# Side-chain changes in a nanobody designed against a Pseudomonas type III secretion co-chaperone

The target was an EscE/YscE/SsaE family type III secretion system needle protein co-chaperone from Pseudomonas.

Target sequence: MARITYLEDALFADTQGILRRHLLDSLRQAEARVRGQLRQPQPAARFQALEQCANACASAAQVIEILWGRYHSPMQDIRGAR

Starting nanobody, numbered sequentially along the chain: EVQLVESGGGLVQPGGSLRLSCAASGFIFIISLMSWVRQAPGKGLEWVSYINFGDGTINYADSVKGRFTISRDNSKNTLYLQMNSLRAEDTASYYCARTRYRTLSPDVWGQGTLVTVSS

Folding the sequences together gives this model.
């Protein structure tokens, strides 16, 4: 009776890790762009918003790695599937 | 809000070509399995093609292989269907769909664009 998101459905089907790599590359690029902006002077509220955005990118990447690893890890090939 | 909007349909002679576009918004397009589905007048839905995320796996119904090409531009959140060597039996409303990977069932639909192939 588990309800899954579209992202979870997609990562489950991503046996070759192509989606995972694509998502991680996109998130890393977004984080780098945001952290590049943080090197420039700006109001404190904007700085905090940009910092939260960068941290969200990093956290999203960690979640993707964990979910993908749970679905496709060779060490969990049978026992981790369910 | 999640939306798919098709465009590019119209009237074309047999043997002609059309390119359909589908603009997506409100969801993460780059991860999505996208598909084209058509409905001929008075008939049921017929799956035409799907394309996996990125440069992913592409599949076509036998009735369109070699004539139709599905593609996507992830920077524009847009799905395409290039239709060549059109025949009268290709006359249908063409729908863009986001399709779930495990079931291959659409969970988001566009409004459709009509393609009429007629002399």
């Amino acid at each position: 009776m588990a309800r899954i998101t579209y992202l979870e459905d997609a990562l489950f089907a991503d046996t070759q890790g192509i989606l995972r790599r694509h998502l991680l590359d996109s998130l890393r690029q977004a984080e780098a762009r945001v952290r590049g902006q943080l090197r420039q002077p700006q109001p404190a509220a904007r700085f905090q918003a940009l910092e939260q955005c960068a941290n969200a990118c990093a956290s999203a990447a960690q979640v993707i790695e964990i979910l993908w690893g749970r679905y496709h890890s060779p060490m969990q090939d049978i026992r981790g599937a369910r | 809000e999640v939306q798919l909007v098709e465009s590019g349909g119209g009237l074309v002679q047999p043997g002609g070509s059309l390119r359909l576009s589908c603009a997506a918004s409100g969801f993460i397009f780059i991860i999505s399995l996208m598909s084209w589905v058509r409905q001929a007048p008075g008939k049921g839905l017929e799956w035409v093609s799907y394309i996996n995320f990125g440069d992913g796996t592409i599949n076509y119904a036998d009735s369109v292989k070699g004539r139709f090409t599905i593609s996507r531009d992830n920077s524009k959140n847009t799905l395409y269907l290039q239709m060549n060597s059109l025949r009268a039996e290709d006359t249908a409303s063409y729908y863009c769909a986001r399709t779930r990977y495990r079931t291959l069932s659409p969970d988001v639909w566009g409004q459709g664009t009509l393609v009429t192939v007629s002399s």

All structures and binding effects described here were inferred by computation, not observed in experiments.

Trial 1. Variant I31D+S32V+D107S was predicted to be a poorer binder than the reference (the best design so far, here the starting nanobody). The binder's Ile31 had rested against target Leu7, Leu19 and Leu23, Ser32 had lain against target Tyr6, and Asp107 had only grazed that tyrosine. The variant could not be placed reliably. A carboxylate among leucines is a plausible liability, although the changes were not tested separately.

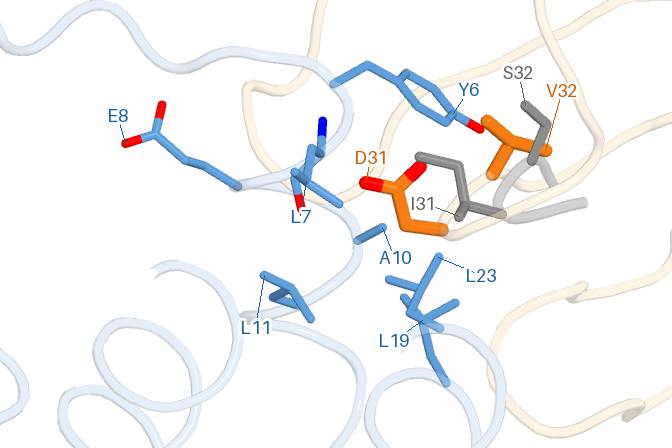
I31D and S32V overlaid on the reference pose near target Tyr6, Leu7, Leu19 and Leu23, with old side chains gray, new ones orange and target residues blue. These views use one predicted model apiece and draw its polar contacts as dashes; the discussion ignores those that don't recur across predictions.

Trial 2. For I31S+Y101W, binding was expected to be weaker than the reference's. Tyr101, in the binder's CDR3, had covered target Tyr6, Ala10 and Ala13 and made a backbone hydrogen bond to Asp9. No dependable pose emerged. Serine offers the target's leucines little nonpolar surface, and tryptophan may have been too bulky at 101; either could have been responsible.

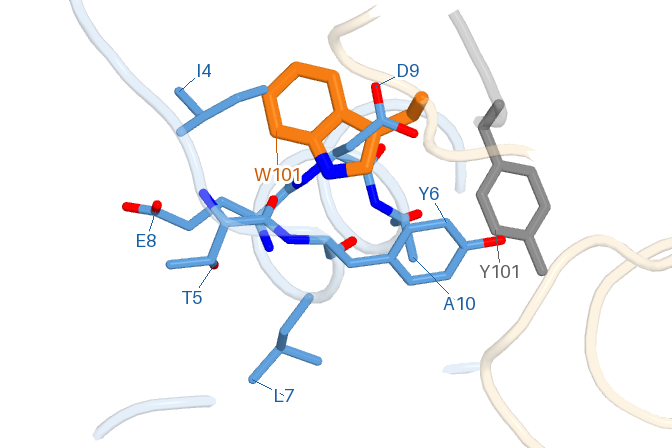
Y101W superimposed on the reference pose beside target Tyr6, Asp9 and Ala10.

Trial 3. Incorporating F53I left predicted affinity about the same, and the reference was retained. Phe53 of CDR2 had contacted target Ile18, Leu19 and His22, whereas isoleucine reached only His22. The pose shifted, and CDR3 lost the contacts of Arg100 with target Tyr6 and Arg102 with target Phe12, as well as the backbone bond from Tyr101 to target Asp9. These losses make the even outcome hard to explain.

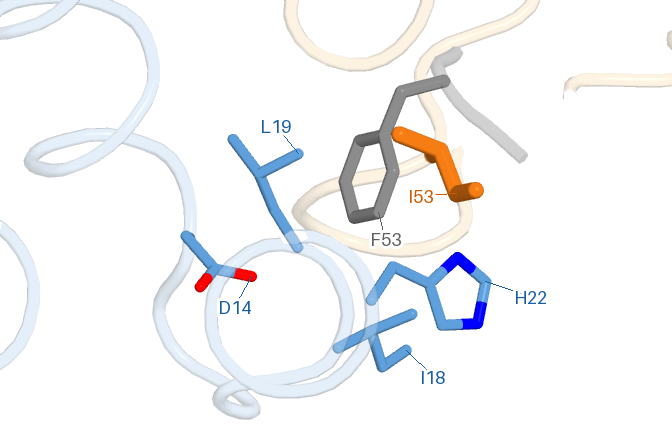
F53I with target Ile18, Leu19 and His22.

Trial 4. After R100K, the binder was predicted to bind much as before, and the change was not kept. Arg100 had lain against target Tyr6 and Asp9. Lysine preserves the positive charge, which may suit the neighboring aspartate, but the variant's pose was uncertain, so it is unknown whether the contacts survived.

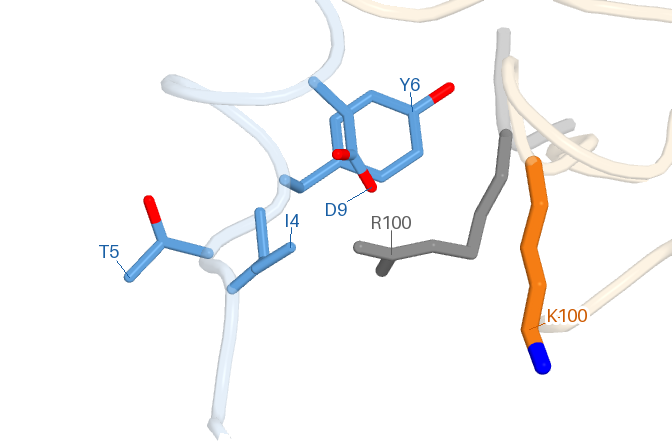
R100K near target Tyr6 and Asp9.

Trial 5. Carrying F53W+T103S, the binder was predicted to attach more firmly, and it became the reference. Trp53 met the same target residues as phenylalanine had, Ile18, Leu19 and His22, and its larger ring may have covered them more fully. Neither threonine nor serine at CDR3 position 103 made a lasting contact. The tryptophan is thus the likelier contributor, though it was not introduced alone.

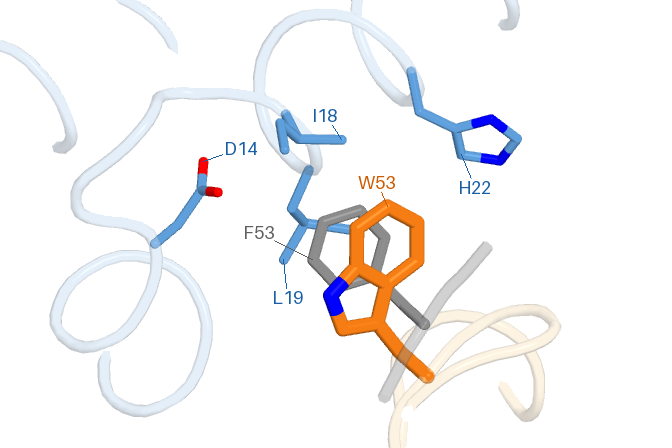
F53W beside target Ile18, Leu19 and His22.

Trial 6. Variant T99M+R100H behaved in the model as a severely compromised binder. In the new reference, the backbone of Thr99 had hydrogen-bonded to target Tyr6, while Arg100 had leaned on that ring and bonded to the backbone of target Ile4. No reliable pose was found. Histidine lacks arginine's reach and is mostly uncharged, and an unbranched methionine may have altered the shape of the loop.

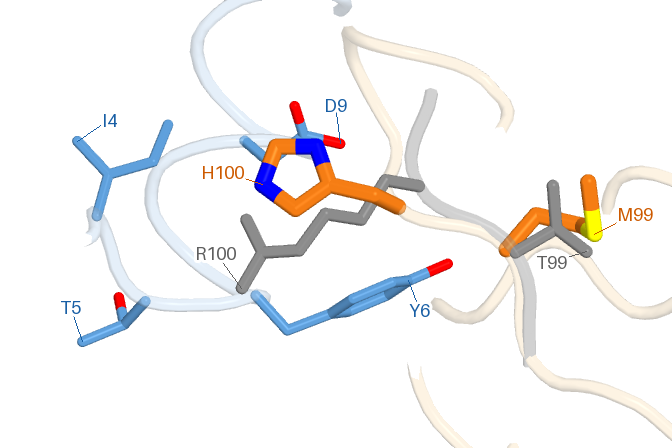
T99M and R100H overlaid on the reference pose near target Ile4, Tyr6 and Asp9.

Trial 7. For I31M+Y101K, expected binding was far weaker than the reference's. The changes replaced the isoleucine facing the target's leucines and the tyrosine lying across target Tyr6, Asp9, Ala10 and Ala13. The variant's placement was unresolved. Methionine is nonpolar but more flexible than isoleucine, and lysine, despite the nearby aspartate, provides no flat face for the alanines.

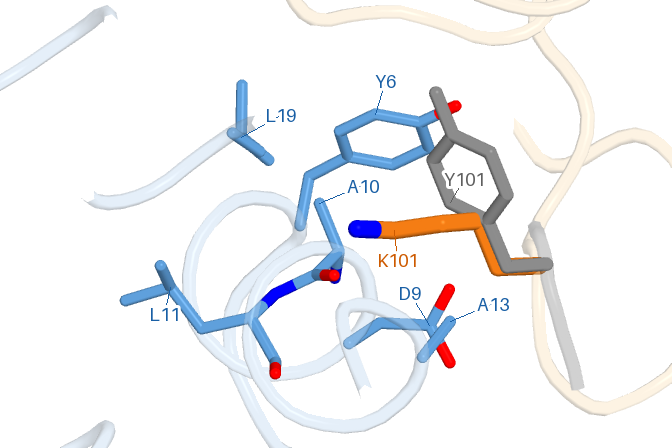
Y101K superimposed on the reference pose by target Tyr6, Asp9, Ala10 and Ala13.

Trial 8. Incorporating Y101H reduced predicted affinity. This change isolated the binder's position 101, and the tyrosine's contacts along the target helix from Tyr6 to Ala13 gave way to an uncertain pose. In this background, the smaller and more polar imidazole was apparently an inadequate substitute.

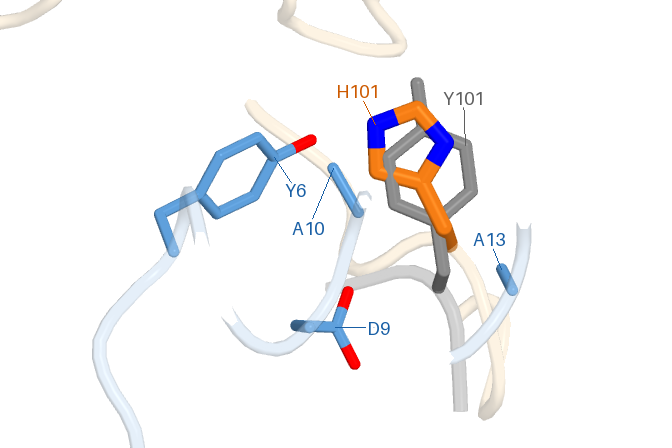
Y101H with target Tyr6, Asp9, Ala10 and Ala13.

Trial 9. After R98N+Y101N, the binder was predicted to bind much more loosely. Arg98 and Tyr101 of CDR3 had both pressed against target Tyr6, and the variant had no trustworthy pose. Short, polar asparagines would be expected to reproduce neither the long arginine's coverage of that ring nor the tyrosine's coverage of the adjacent alanines.

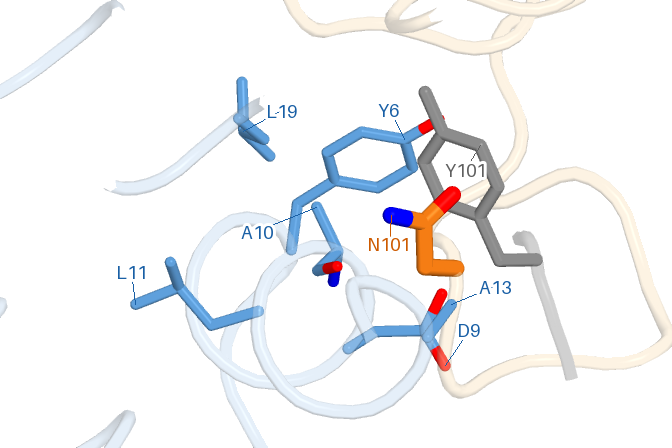
Y101N overlaid on the reference pose near target Tyr6, Asp9, Ala10 and Ala13.

Trial 10. Carrying S32R+Y101W, the binder was predicted to attach far less firmly. Ser32 of CDR1 and Tyr101 had both bordered target Tyr6, and enlarging them may have crowded it, although no firm pose was available to confirm this. As in trial 2, tryptophan had a companion change, so its own effect remained unknown.

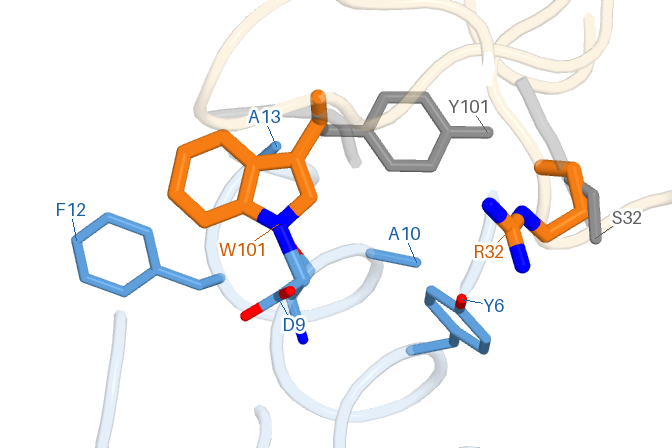
S32R and Y101W around target Tyr6, Asp9 and Ala10.

Trial 11. Variant R102P was modelled as a much poorer binder and could not be positioned with confidence. The binder's Arg102 had rested on target Phe12. Proline shortens the side chain, removes the backbone NH and restricts the loop, so it may also have disturbed the bond from neighboring Tyr101 to target Asp9.

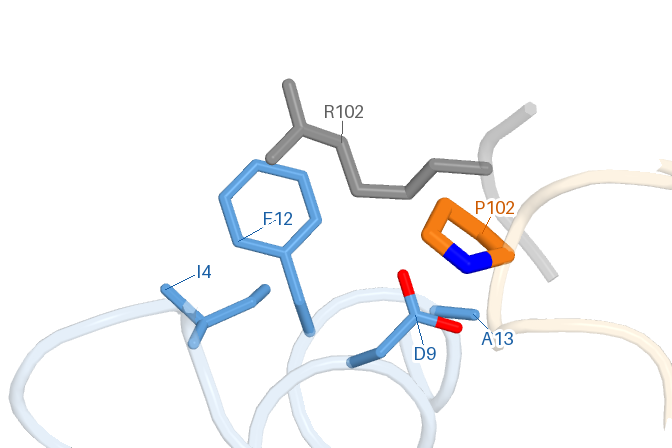
R102P superimposed on the reference pose beside target Asp9 and Phe12.

Trial 12. For R98I+R100H, binding was expected to fall far below the reference's. Both binder arginines had flanked target Tyr6, with Arg100 also bonding to the Ile4 backbone, and no convincing pose remained. Losing their length and charge may have left the tyrosine poorly enclosed. R100H had also featured in trial 6, which casts suspicion on it without isolating it.

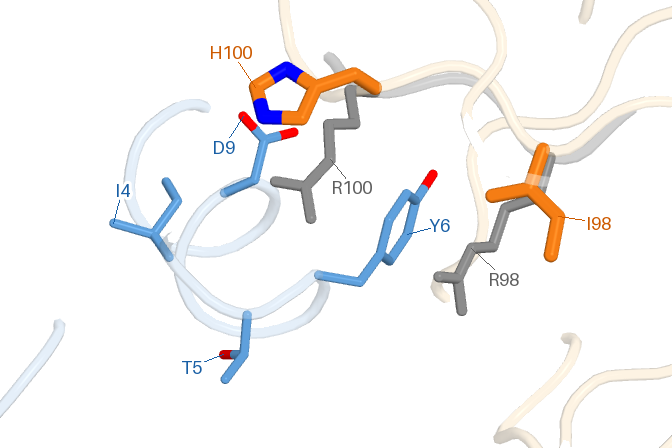
R98I and R100H overlaid on the reference pose near target Ile4, Tyr6 and Asp9.

Trial 13. Incorporating I30W raised predicted affinity, and this variant became the reference. Ile30 of CDR1 had merely brushed target His22, whereas tryptophan spread across Leu19, His22 and Leu23. The binder's Ile31 gave up its contact with target Leu23, and Arg100 gained one with target Asp9. The broad indole probably buried helix surface that isoleucine had been too small to reach.

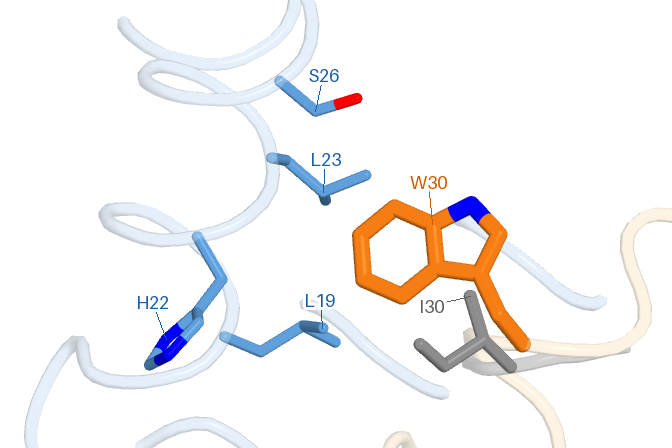
I30W beside target Leu19, His22, Leu23 and Ser26.

Trial 14. After Y101H, now made in the Trp30 background, the binder was predicted to bind far more loosely. Histidine kept the tyrosine's contacts and added packing and a hydrogen bond with target Asp9. Elsewhere, Ile31 gained target Ala10, Trp53 gained Asp14, and Arg102 made a backbone bond to Asp9. However, Trp30 lost target Leu23, and Trp53 lost Ile18 and His22. The new contacts apparently did not compensate for poorer seating of the tryptophans.

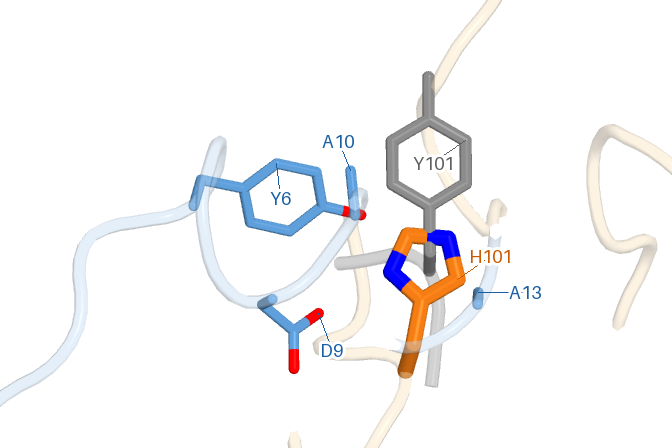
Y101H among target Tyr6, Asp9, Ala10 and Ala13.

Trial 15. Carrying R102Y, the binder was predicted to attach less firmly. Tyrosine lay against target Phe12 just as arginine had, so the contacts do not account for the decline. Losing a positive charge near target Asp9 is one possible cost.

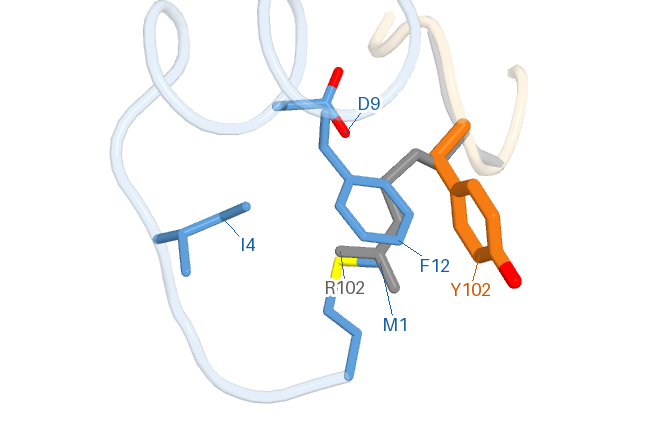
R102Y near target Asp9 and Phe12.

Trial 16. Variant T99V+Y101H+R102Y+L104R was modelled as an improved binder and became the reference. Val99, similar in shape to threonine, preserved the backbone bond to target Tyr6. His101 kept its backbone bond to target Asp9 and lay against Tyr6, Asp9 and Ala10. Target Ala13 passed to Tyr102, which retained Phe12 and added its own backbone bond to Asp9. Position 104 made no persistent contact before or after. Y101H and R102Y had each been unfavorable alone, so they may have complemented one another or depended on the other changes; Arg104, for example, restored the charge removed at 102.

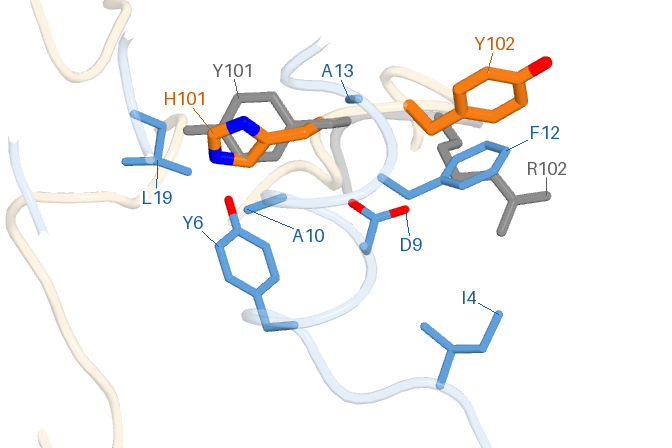
Y101H and R102Y with target Tyr6, Asp9, Ala10, Phe12 and Ala13.

Trial 17. For W30H+W53F, expected binding was far weaker than the reference's. Trp30 had been touching target His22 and Leu23; histidine contacted and hydrogen-bonded to His22 but lost the leucine. Phe53 retained target Ile18, Leu19 and His22. With both rings smaller, reduced nonpolar burial probably outweighed the new bond, though the loss cannot be apportioned between them.

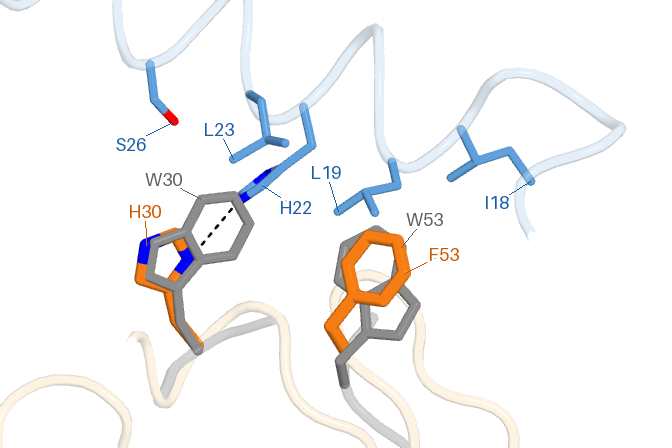
W30H and W53F beside target Ile18, Leu19, His22 and Leu23.

Trial 18. Incorporating G54L+D55E+G56D increased predicted affinity, and the variant became the reference. None of these CDR2 positions had made a stable contact. Afterwards Leu54 lightly touched target Ile18 and His22, Glu55 and Asp56 still had no regular partner, and the binder's Ile31 regained a contact with target Leu7. Replacing the glycines may have stiffened the loop next to Trp53, but the contacts explain little of the gain.

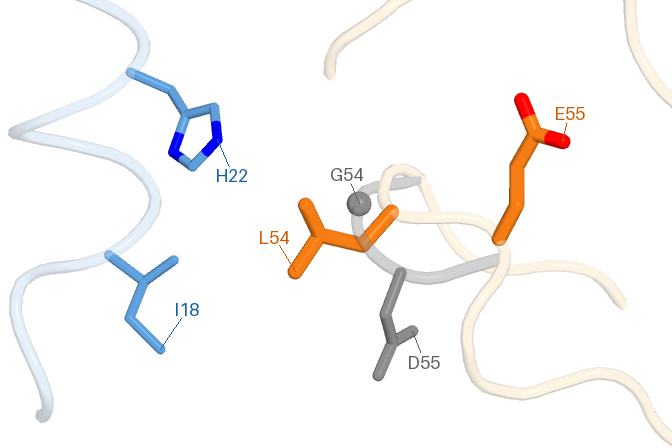
G54L and D55E near target Ile18 and His22.

Trial 19. After D107K, the binder was predicted to bind much more loosely, and its pose became unreliable. Asp107 of CDR3 had only skimmed target Tyr6, so direct contact hardly explains so large an effect. The aspartate may instead have supported the arginine-rich loop, a role that a charge reversal would undermine.

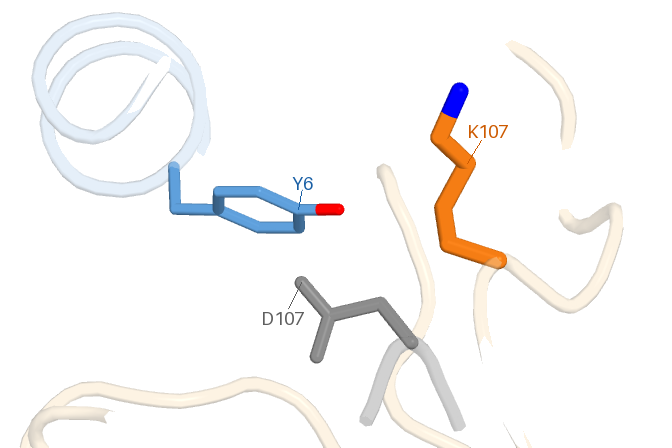
D107K near target Tyr6.

The best design overall was that of trial 18, which accumulated the changes of trials 5, 13, 16 and 18. It was predicted to bind far better than the starting nanobody, although its modelled interface was only moderately certain.

Final sequence: EVQLVESGGGLVQPGGSLRLSCAASGFIFWISLMSWVRQAPGKGLEWVSYINWLEDTINYADSVKGRFTISRDNSKNTLYLQMNSLRAEDTASYYCARVRHYSRSPDVWGQGTLVTVSS

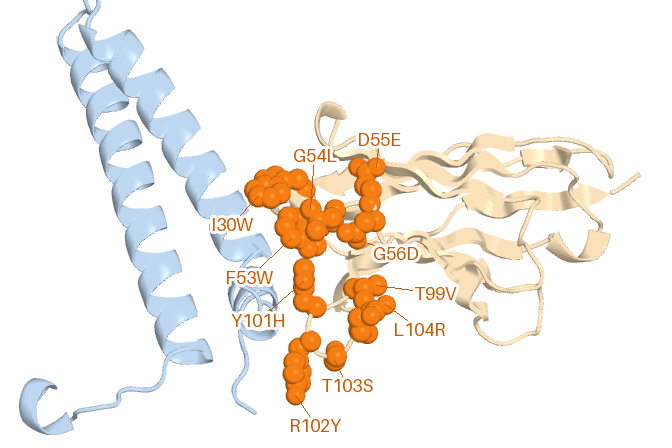
The final complex, with the target pale blue, the binder pale orange and side chains differing from the start as orange spheres.

Taken together, the predictions favored a binder that engaged two neighboring helical surfaces of the target. On the first, target Tyr6 was surrounded by the binder's Ile31, Ser32, Arg98 and His101 and held by backbone bonds from Leu33 and Val99. Target Asp9 met Arg100 and the backbone of residues 101 and 102. The preferred side chains here were a small one at 32, arginine at 98, a β-branched one at 99 and a long, positive one at 100. Rings at 101 and 102 covered target Ala10 and Phe12, but the histidine and tyrosine pair was favored only together with Val99 and Arg104. On the second surface, formed by target Ile18, Leu19, His22 and Leu23, the predictions favored tryptophans at binder positions 30 and 53, with nonpolar Ile31 bridging to target Leu7.

The predictions argued against proline at 102, lysine in place of Asp107, and histidine at 101 or tyrosine at 102 introduced alone. With less certainty, because the changes came in groups, they also disfavored polar residues at 31, bulk at 32, histidine at 100, non-aromatic residues at 101 and smaller rings at 30 and 53. Added hydrogen bonds did not appear to repay the loss of nonpolar coverage on this target.